# Fitting a nanobody to ribosomal protein eL30

How does a protein grip a loop that offers greasy side chains, backbone groups and a positive charge within a few residues? The greasy parts need cover, while polar groups that lose their water need new partners. That is the problem posed by our site on eL30, a protein of the large ribosomal subunit.

The target: MAVKKQKKSTENINARLAMVMKSGKYCLGYKQTLKTLRAGKAKLVIIANNTPPLRKSEIEYYAMLAKTGVHHYNGNNIELGTACGKLFRVCTLSITDAGDSDIIRSMPSENA

The starting nanobody: QVQLVESGGGLVQAGGSLRLSCAASGSDIKGKNVGWYRQAPGKQRELVAAIFPEGTIYYGDFVKGRFTISRGNAKNTVYLQMNSLSVEDTAVYYCAAVRGPPGDDYEEYWGQGTQVTVSS

Backbone model:
């Protein structure tokens, strides 16, 4: 049914994130995400839905300049943090190497 | 310095229940993010449930309403009530406590684990 489609999409993202956490390279948090964008190392950026608007806009701007895809996660920073298998909140993160995950190819994103 | 000790694991028949306990010593875990992880043989460790100091709770999708995490504030203890267990729930269960996001005052503590075995 329609509800399953939305939930299934979120579950797919979470599974792909889990694979990045195990086999890939990443940075969690606003400051590290900006650093990877400015250095040209970020391949995908994910932003939680409760990220403060100024931080969100800044990340989007640097992602646009770097031509890095941005995915707006359909969950808050607790949900994103726990999707990464962490016991802390994550408002933004960057993936610098997807490892065995197809998250970069498979994600709808802005830019890139 | 915090030490975490899990208890309550054991052998249980499918459909049965167990309650895991995570007792902390050394310092208070009331202000920490606390969670249960599990690792089955040959599988990667996965987050089962988490409870944050303000009361926000997370469950992994595989839990499907069968487990309940809670704090025992007076006893510096966190519980995982596991109902309707199946053989897929067989794993070593670990308690973990985390203070803050990564940074200067980040703390992360793990217990040694408790075995849960579900027989069919």
């Amino acid at each position: 049914m329609a509800v399953k489609k939305q939930k299934k999409s979120t579950e797919n993202i979470n599974a792909r994130l889990a694979m990045v956490m195990k086999s890939g390279k990443y940075c969690l948090g606003y400051k590290q995400t900006l650093k990877t964008l400015r250095a040209g190392k970020a391949k995908l950026v994910i932003i939680a839905n409760n990220t403060p608007p100024l931080r969100k806009s800044e990340i989007e701007y640097y992602a646009m300049l770097a031509k890095t895809g941005v995915h707006h996660y359909n969950g808050n920073n607790i949900e994103l943090g726990t999707a990464c298998g962490k016991l802390f909140r994550v408002c933004t993160l960057s993936i610098t190497d997807a490892g065995d995950s197809d998250i970069i190819r498979s994600m709808p994103s802005e830019n890139a | 310095q915090v030490q975490l000790v899990e208890s309550g694991g054991g052998l249980v028949q499918a459909g049965g229940s167990l309650r895991l306990s995570c007792a902390a010593s050394g310092s208070d875990i009331k202000g920490k993010n606390v969670g249960w992880y599990r690792q089955a043989p040959g599988k990667q460790r996965e987050l089962v449930a988490a409870i944050f100091p303000e009361g926000t709770i997370y469950y992994g999708d595989f839990v499907k309403g069968r487990f309940t995490i809670s704090r025992g504030n007076a006893k510096n203890t966190v519980y995982l009530q596991m109902n309707s267990l199946s053989v897929e729930d067989t794993a070593v269960y670990y308690c973990a406590a985390v203070r803050g996001p990564p940074g200067d005052d980040y703390e992360e503590y793990w217990g040694q684990g408790t075995q849960v075995t579900v027989s069919s």

Numbering runs sequentially along each chain and follows no antibody scheme. The site centers on the target's loop from G85 to R89, with helical I78 and T82 alongside. All structures and binding outcomes here are computer predictions, not measurements. Each mutant is made from, and compared with, the best design so far, which we call the template.

## 1. Y58N+P101L

Should we worry about what Y58N+P101L does to binding? No, it is predicted to enhance it.

In the binder's CDR2, Y58 rests against target T82, and the smaller asparagine keeps that contact while adding a hydrogen bond. In CDR3, P101 only grazes target F88, whereas leucine packs against the ring. Either change could account for the gain, and both enter the template.

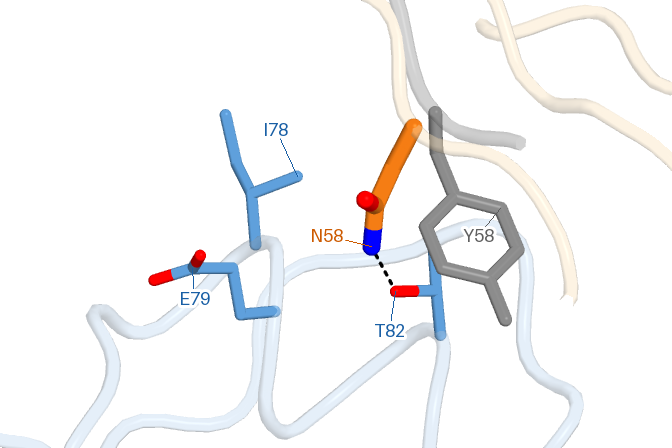
Y58N beside target I78, E79 and T82, with the old side chain gray, the new one orange and target residues blue. The close-ups each come from a single predicted structure, whose polar contacts are dashed; the text goes by what most predictions agree on, which may be fewer bonds.

## 2. F52Y+P102D

Is F52Y+P102D expected to enhance affinity or reduce it? It is expected to reduce it.

Tyrosine keeps the contacts of binder F52 with target I78 and R89, but exchanges packing against L87 for a hydrogen bond to its backbone. Binder D102 leaves target F88 for G29 and the backbone of Y30, and binder L101 loses F88 too. The new polar contacts may not repay the lost nonpolar cover, and the template stays.

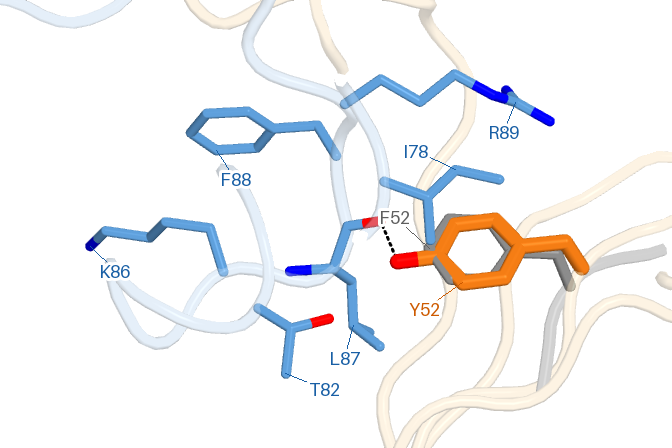
F52Y among target I78, T82 and loop residues K86 to R89.

## 3. F52M+N58S

How does F52M+N58S bind compared with the template? More tightly, in the model.

Binder position 52 gives up target I78 and L87, keeps R89 and gains F88, while binder A50 now meets L87. Serine at 58 retains the hydrogen bond to target T82 with less packing. We cannot divide the credit from this pair alone, and both mutations go forward.

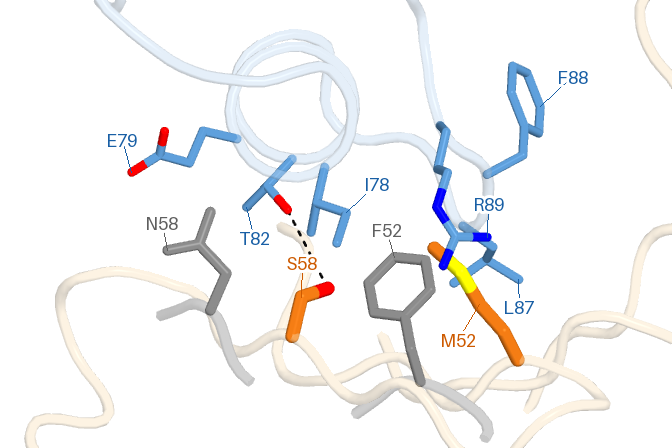
F52M+N58S with target I78, T82 and L87 to R89.

## 4. N33V+T56F

Is binding lower or higher after N33V+T56F? It is predicted to be far lower.

In the template, N33 of CDR1 hydrogen-bonds to the backbone of target L87, while binder T56 touches target I78 and bonds to R89. Neither new side chain can form such bonds, which may explain the loss, but the mutant has no reliable modelled position to inspect. We keep the template.

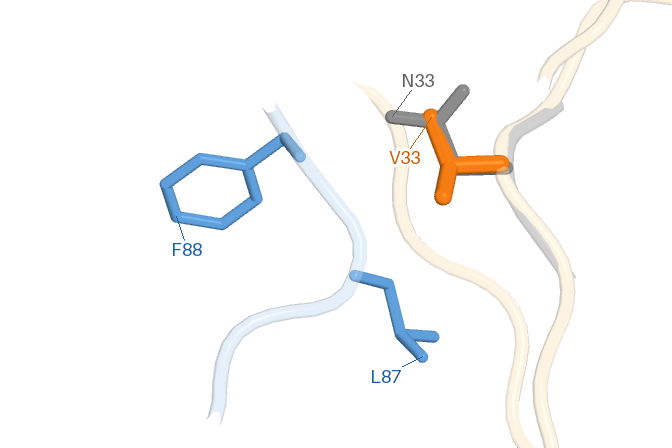
N33V near target L87 and F88, with the mutant laid onto the template's pose.

## 5. V98L+P102M

Gain, loss or no change from V98L+P102M? A computed loss.

Leucine at binder position 98 keeps valine's contact with target L87 and also reaches F88. However, methionine at 102 loses proline's hold on F88, and binder M52 slips off target R89. Perhaps the rigid proline helps present CDR3 to the ring. Neither mutation is kept.

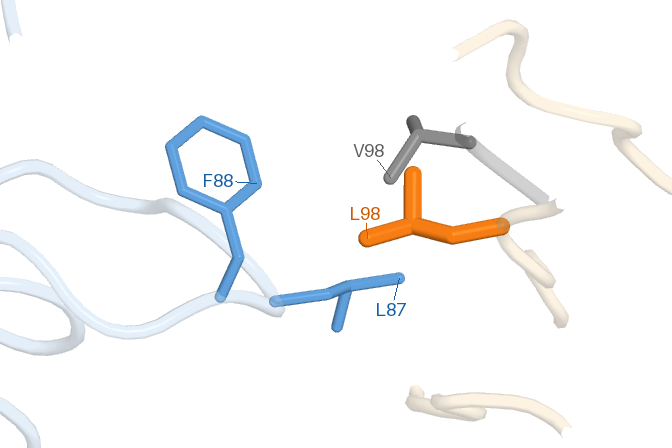
V98L beside target L87 and F88.

## 6. N33P+T56N

Does N33P+T56N compromise binding relative to the template? Yes, the prediction is much worse, so the template stands.

Binder P33 still touches target L87, and binder N56 still touches I78, but the hydrogen bonds to L87 and R89 are gone. Binder A50, M52 and L101 also lose packing against the loop. Changing 33 and 56 together has now been very costly twice, suggesting that at least one supplies more than simple contact.

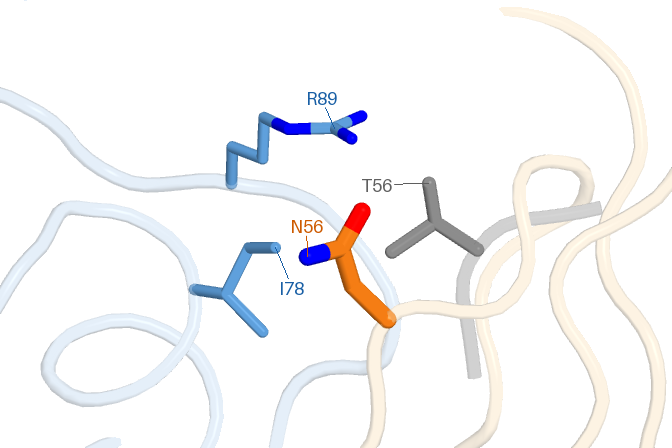
T56N beside target I78 and R89.

## 7. S58F+G103A

Is S58F+G103A any cause for concern? Yes, binding is predicted to worsen sharply.

Binder S58 hydrogen-bonds to target T82, while binder G103 merely brushes target Q32. The mutant cannot be placed with confidence. Losing the hydroxyl may matter, but bulk alone is an incomplete explanation, since the starting design accommodates tyrosine at 58. We drop both mutations.

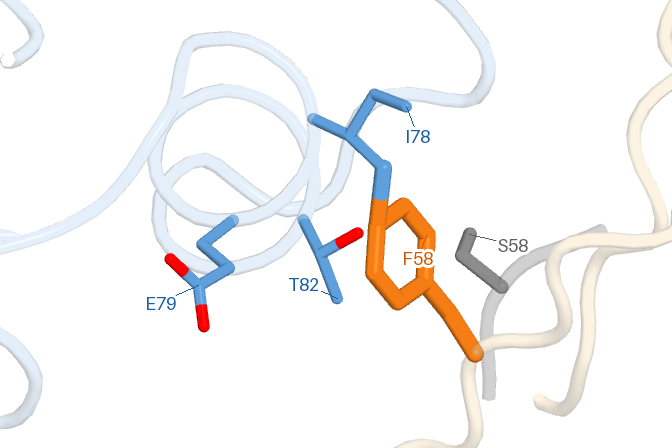
S58F beside target I78, E79 and T82.

## 8. M52F

Should we expect M52F to raise affinity or lower it? We should expect it to raise it.

The restored phenylalanine lies against target I78 and R89, where methionine meets F88 and R89. Binder L47 takes over from A50 against target L87, and binder D61 gains a hydrogen bond to target N14. This single mutation shows a preference for phenylalanine, perhaps for its flat, rigid surface, and it joins the template.

Notice that we now differ from mutant 1 only by N58S, so serine earns its own credit.

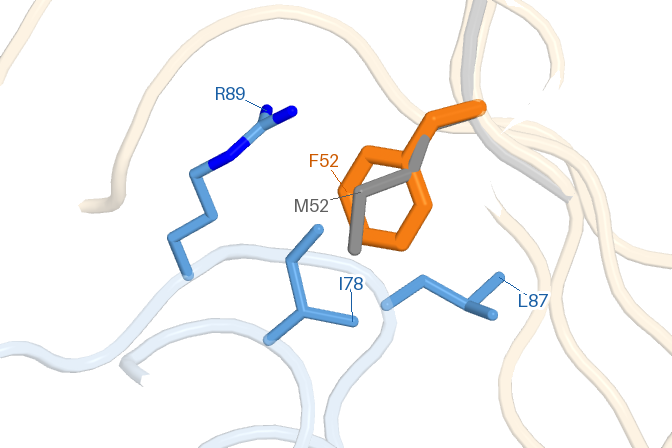
M52F with target I78, L87 and R89, with the old binder laid onto the new pose.

## 9. G35S+P102A

How does G35S+P102A compare with the template? It is predicted to bind much more weakly and is set aside.

Binder G35 lies just within reach of target L87, and binder P102 rests on F88. Serine might crowd the first spot, while alanine removes the proline ring from the second. With no dependable structure for the mutant, both ideas remain inferences.

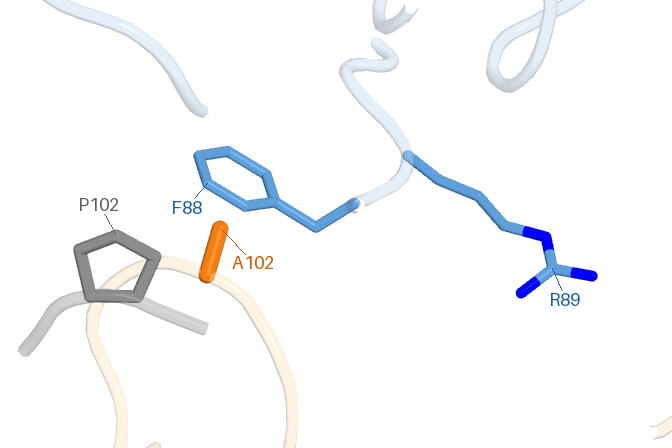
P102A near target F88 and R89, with the mutant laid onto the template's pose.

## 10. S58N+G103S

Does S58N+G103S leave binding lower or higher? Lower, by prediction.

Binder N58 keeps the hydrogen bond to target T82 and adds packing, while position 103 has no lasting target contact before or after. Those contacts do not explain the decline, although it agrees with the earlier preference for serine at 58. The template is unchanged.

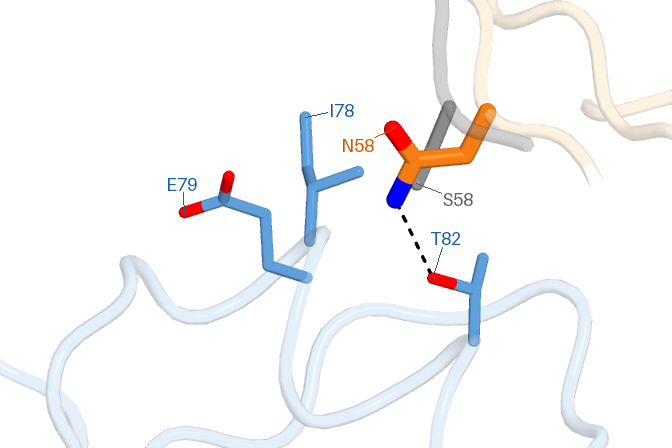
S58N beside target I78, E79 and T82.

## 11. G35W+G100E

Does G35W+G100E bring a gain, a loss or no change? A large predicted loss.

The two binder glycines skim target L87 and F88, respectively. Tryptophan demands far more room, and glutamate brings a charge near a nonpolar ring. Either could be disruptive, but the model finds no convincing arrangement for this complex, and we keep neither.

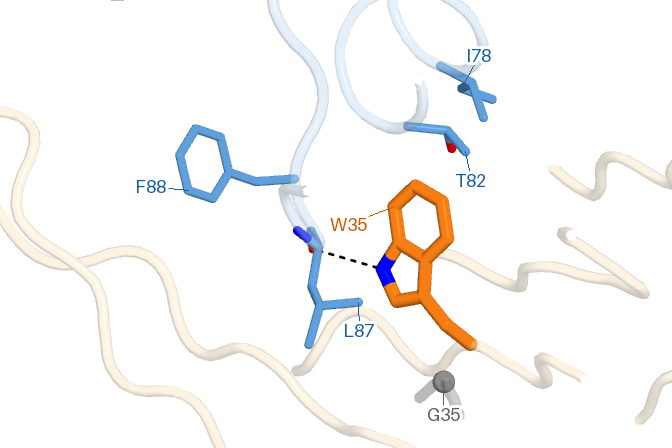
G35W with target I78, T82, L87 and F88.

## 12. F52M+E54F

Is binding compromised by F52M+E54F? Yes, and severely so in the computation.

Binder E54 forms a salt bridge with target R89, whereas phenylalanine there finds no stable partner. Methionine at 52 keeps target I78 but also lets go of R89. We already know methionine is less favored, and losing the charge pair probably deepens the damage. The template stays.

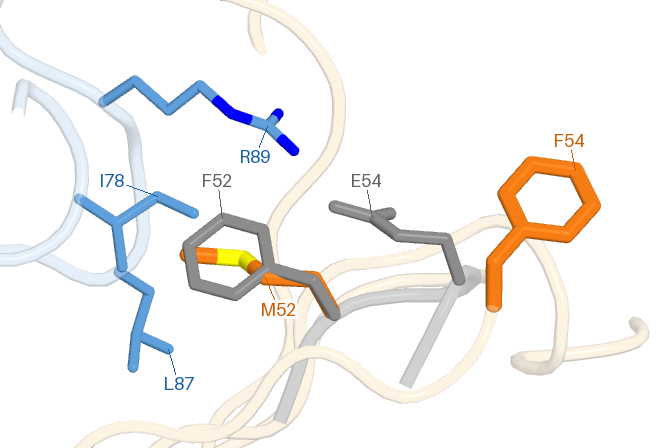
F52M+E54F with target I78, L87 and R89.

## 13. E54Q+G100I

Need we worry about E54Q+G100I? Yes, binding is predicted to weaken.

Glutamine has roughly glutamate's shape without its charge, and the bridge to target R89 disappears. Binder I100 gains target F88, but L101 and P102 both lose it, so the added side chain seems to displace its neighbors. Either effect could be responsible, and neither mutation goes forward.

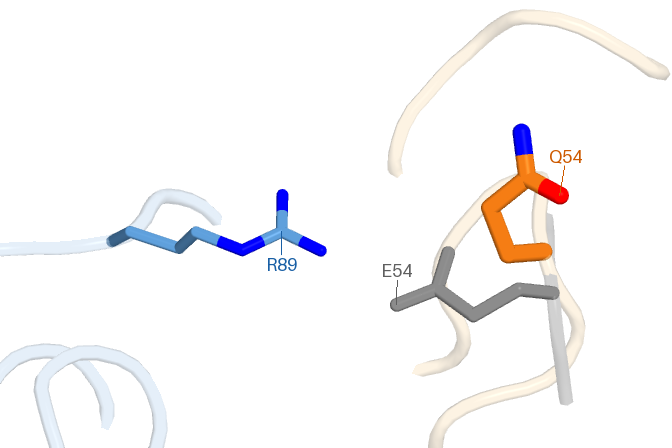
E54Q beside target R89.

## 14. P53S+T56P

Is P53S+T56P expected to be affinity-enhancing or affinity-reducing? It is expected to be enhancing.

Binder position 53 stays clear of the target, and proline at 56 touches target I78 as threonine does. Nearby, binder F52 adds target L87 and F88 to its contacts. Moving the proline may reshape CDR2 and seat that ring better, though neither mutation is tested alone. Both enter the template.

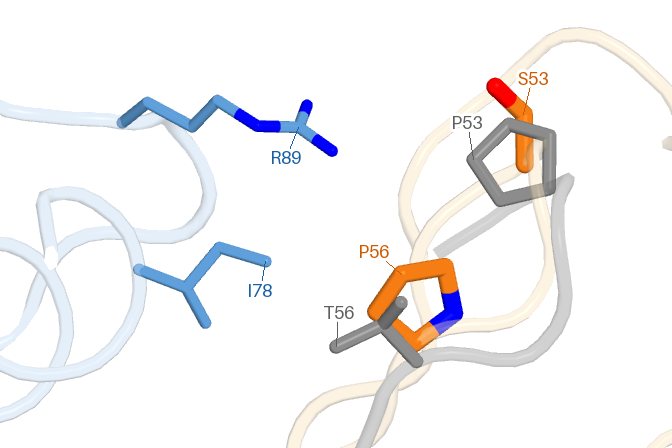
P53S+T56P with target I78 and R89.

## 15. G35Y+A50V

How does G35Y+A50V bind relative to the template? Far more weakly, the model predicts.

Binder G35 and A50 both sit at the edge of target L87, and enlarging them yields no trustworthy complex. All three replacements of G35 accompany large losses. Each has a partner mutation, but the pattern suggests that L87 needs the room. We retain the template.

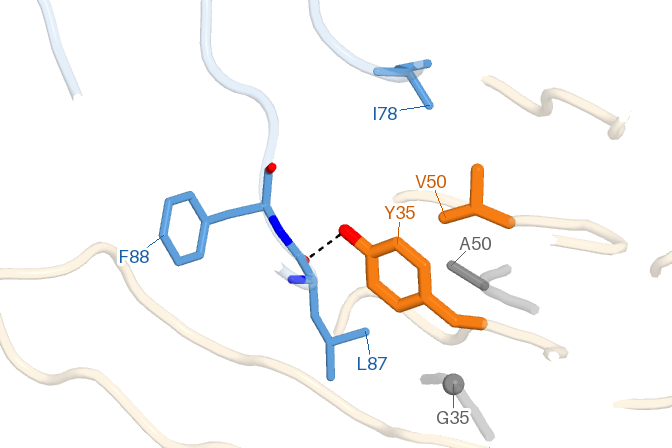
G35Y+A50V with target I78, L87 and F88.

## 16. E54D+G103A

Is binding lower or higher after E54D+G103A? Neither, as the prediction is essentially the same.

Aspartate is shorter than glutamate but preserves the salt bridge to target R89, suggesting that charge matters more than length. Binder position 103 remains without a regular contact. Alanine's apparent harmlessness here points toward S58F as the trouble in mutant 7, though the templates differ. We carry neither mutation forward.

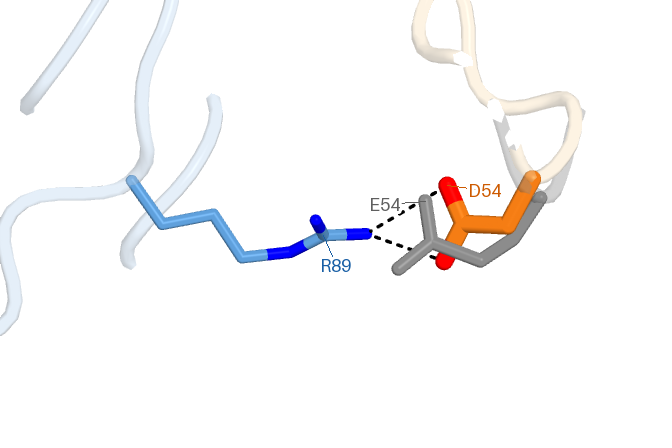
E54D beside target R89.

## What does this target want?

The best design is mutant 14, which carries P53S+T56P+Y58S+P101L relative to the start. It is predicted to bind far better than the starting nanobody, with a confidently modelled interface.

Its sequence: QVQLVESGGGLVQAGGSLRLSCAASGSDIKGKNVGWYRQAPGKQRELVAAIFSEGPISYGDFVKGRFTISRGNAKNTVYLQMNSLSVEDTAVYYCAAVRGLPGDDYEEYWGQGTQVTVSS

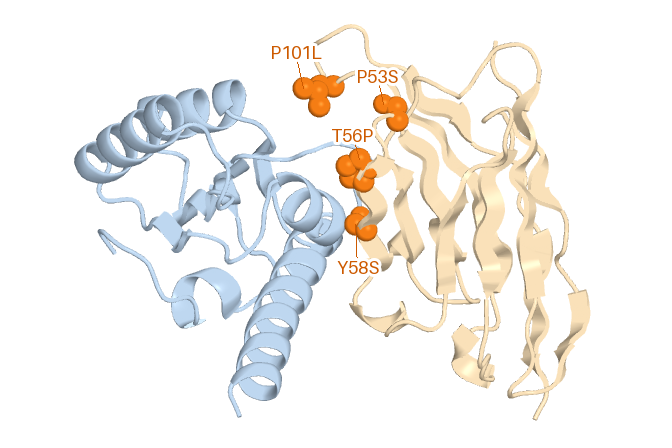
The final complex, with the target pale blue, the binder pale orange and side chains that differ from the start as orange spheres.

The predictions favor nonpolar cover for the target's loop. Binder Y37, L47 and V98 surround target L87, while binder L101, P102 and Y106 cover F88. Binder F52 reaches both, along with target I78 and R89, and binder P56 also rests on I78.

Around that core, they favor well-placed polar partners: binder N33 and Y37 for the loop's backbone, a small serine at 58 for target T82, and an acid of either length at 54 for target R89.

They disfavor mutants that enlarge binder G35, replace N33 or P102, remove the charge at 54 or put phenylalanine at 58, although these warnings all come from paired mutations. The favored binder covers the greasy loop, leaves it room and gives its polar groups partners.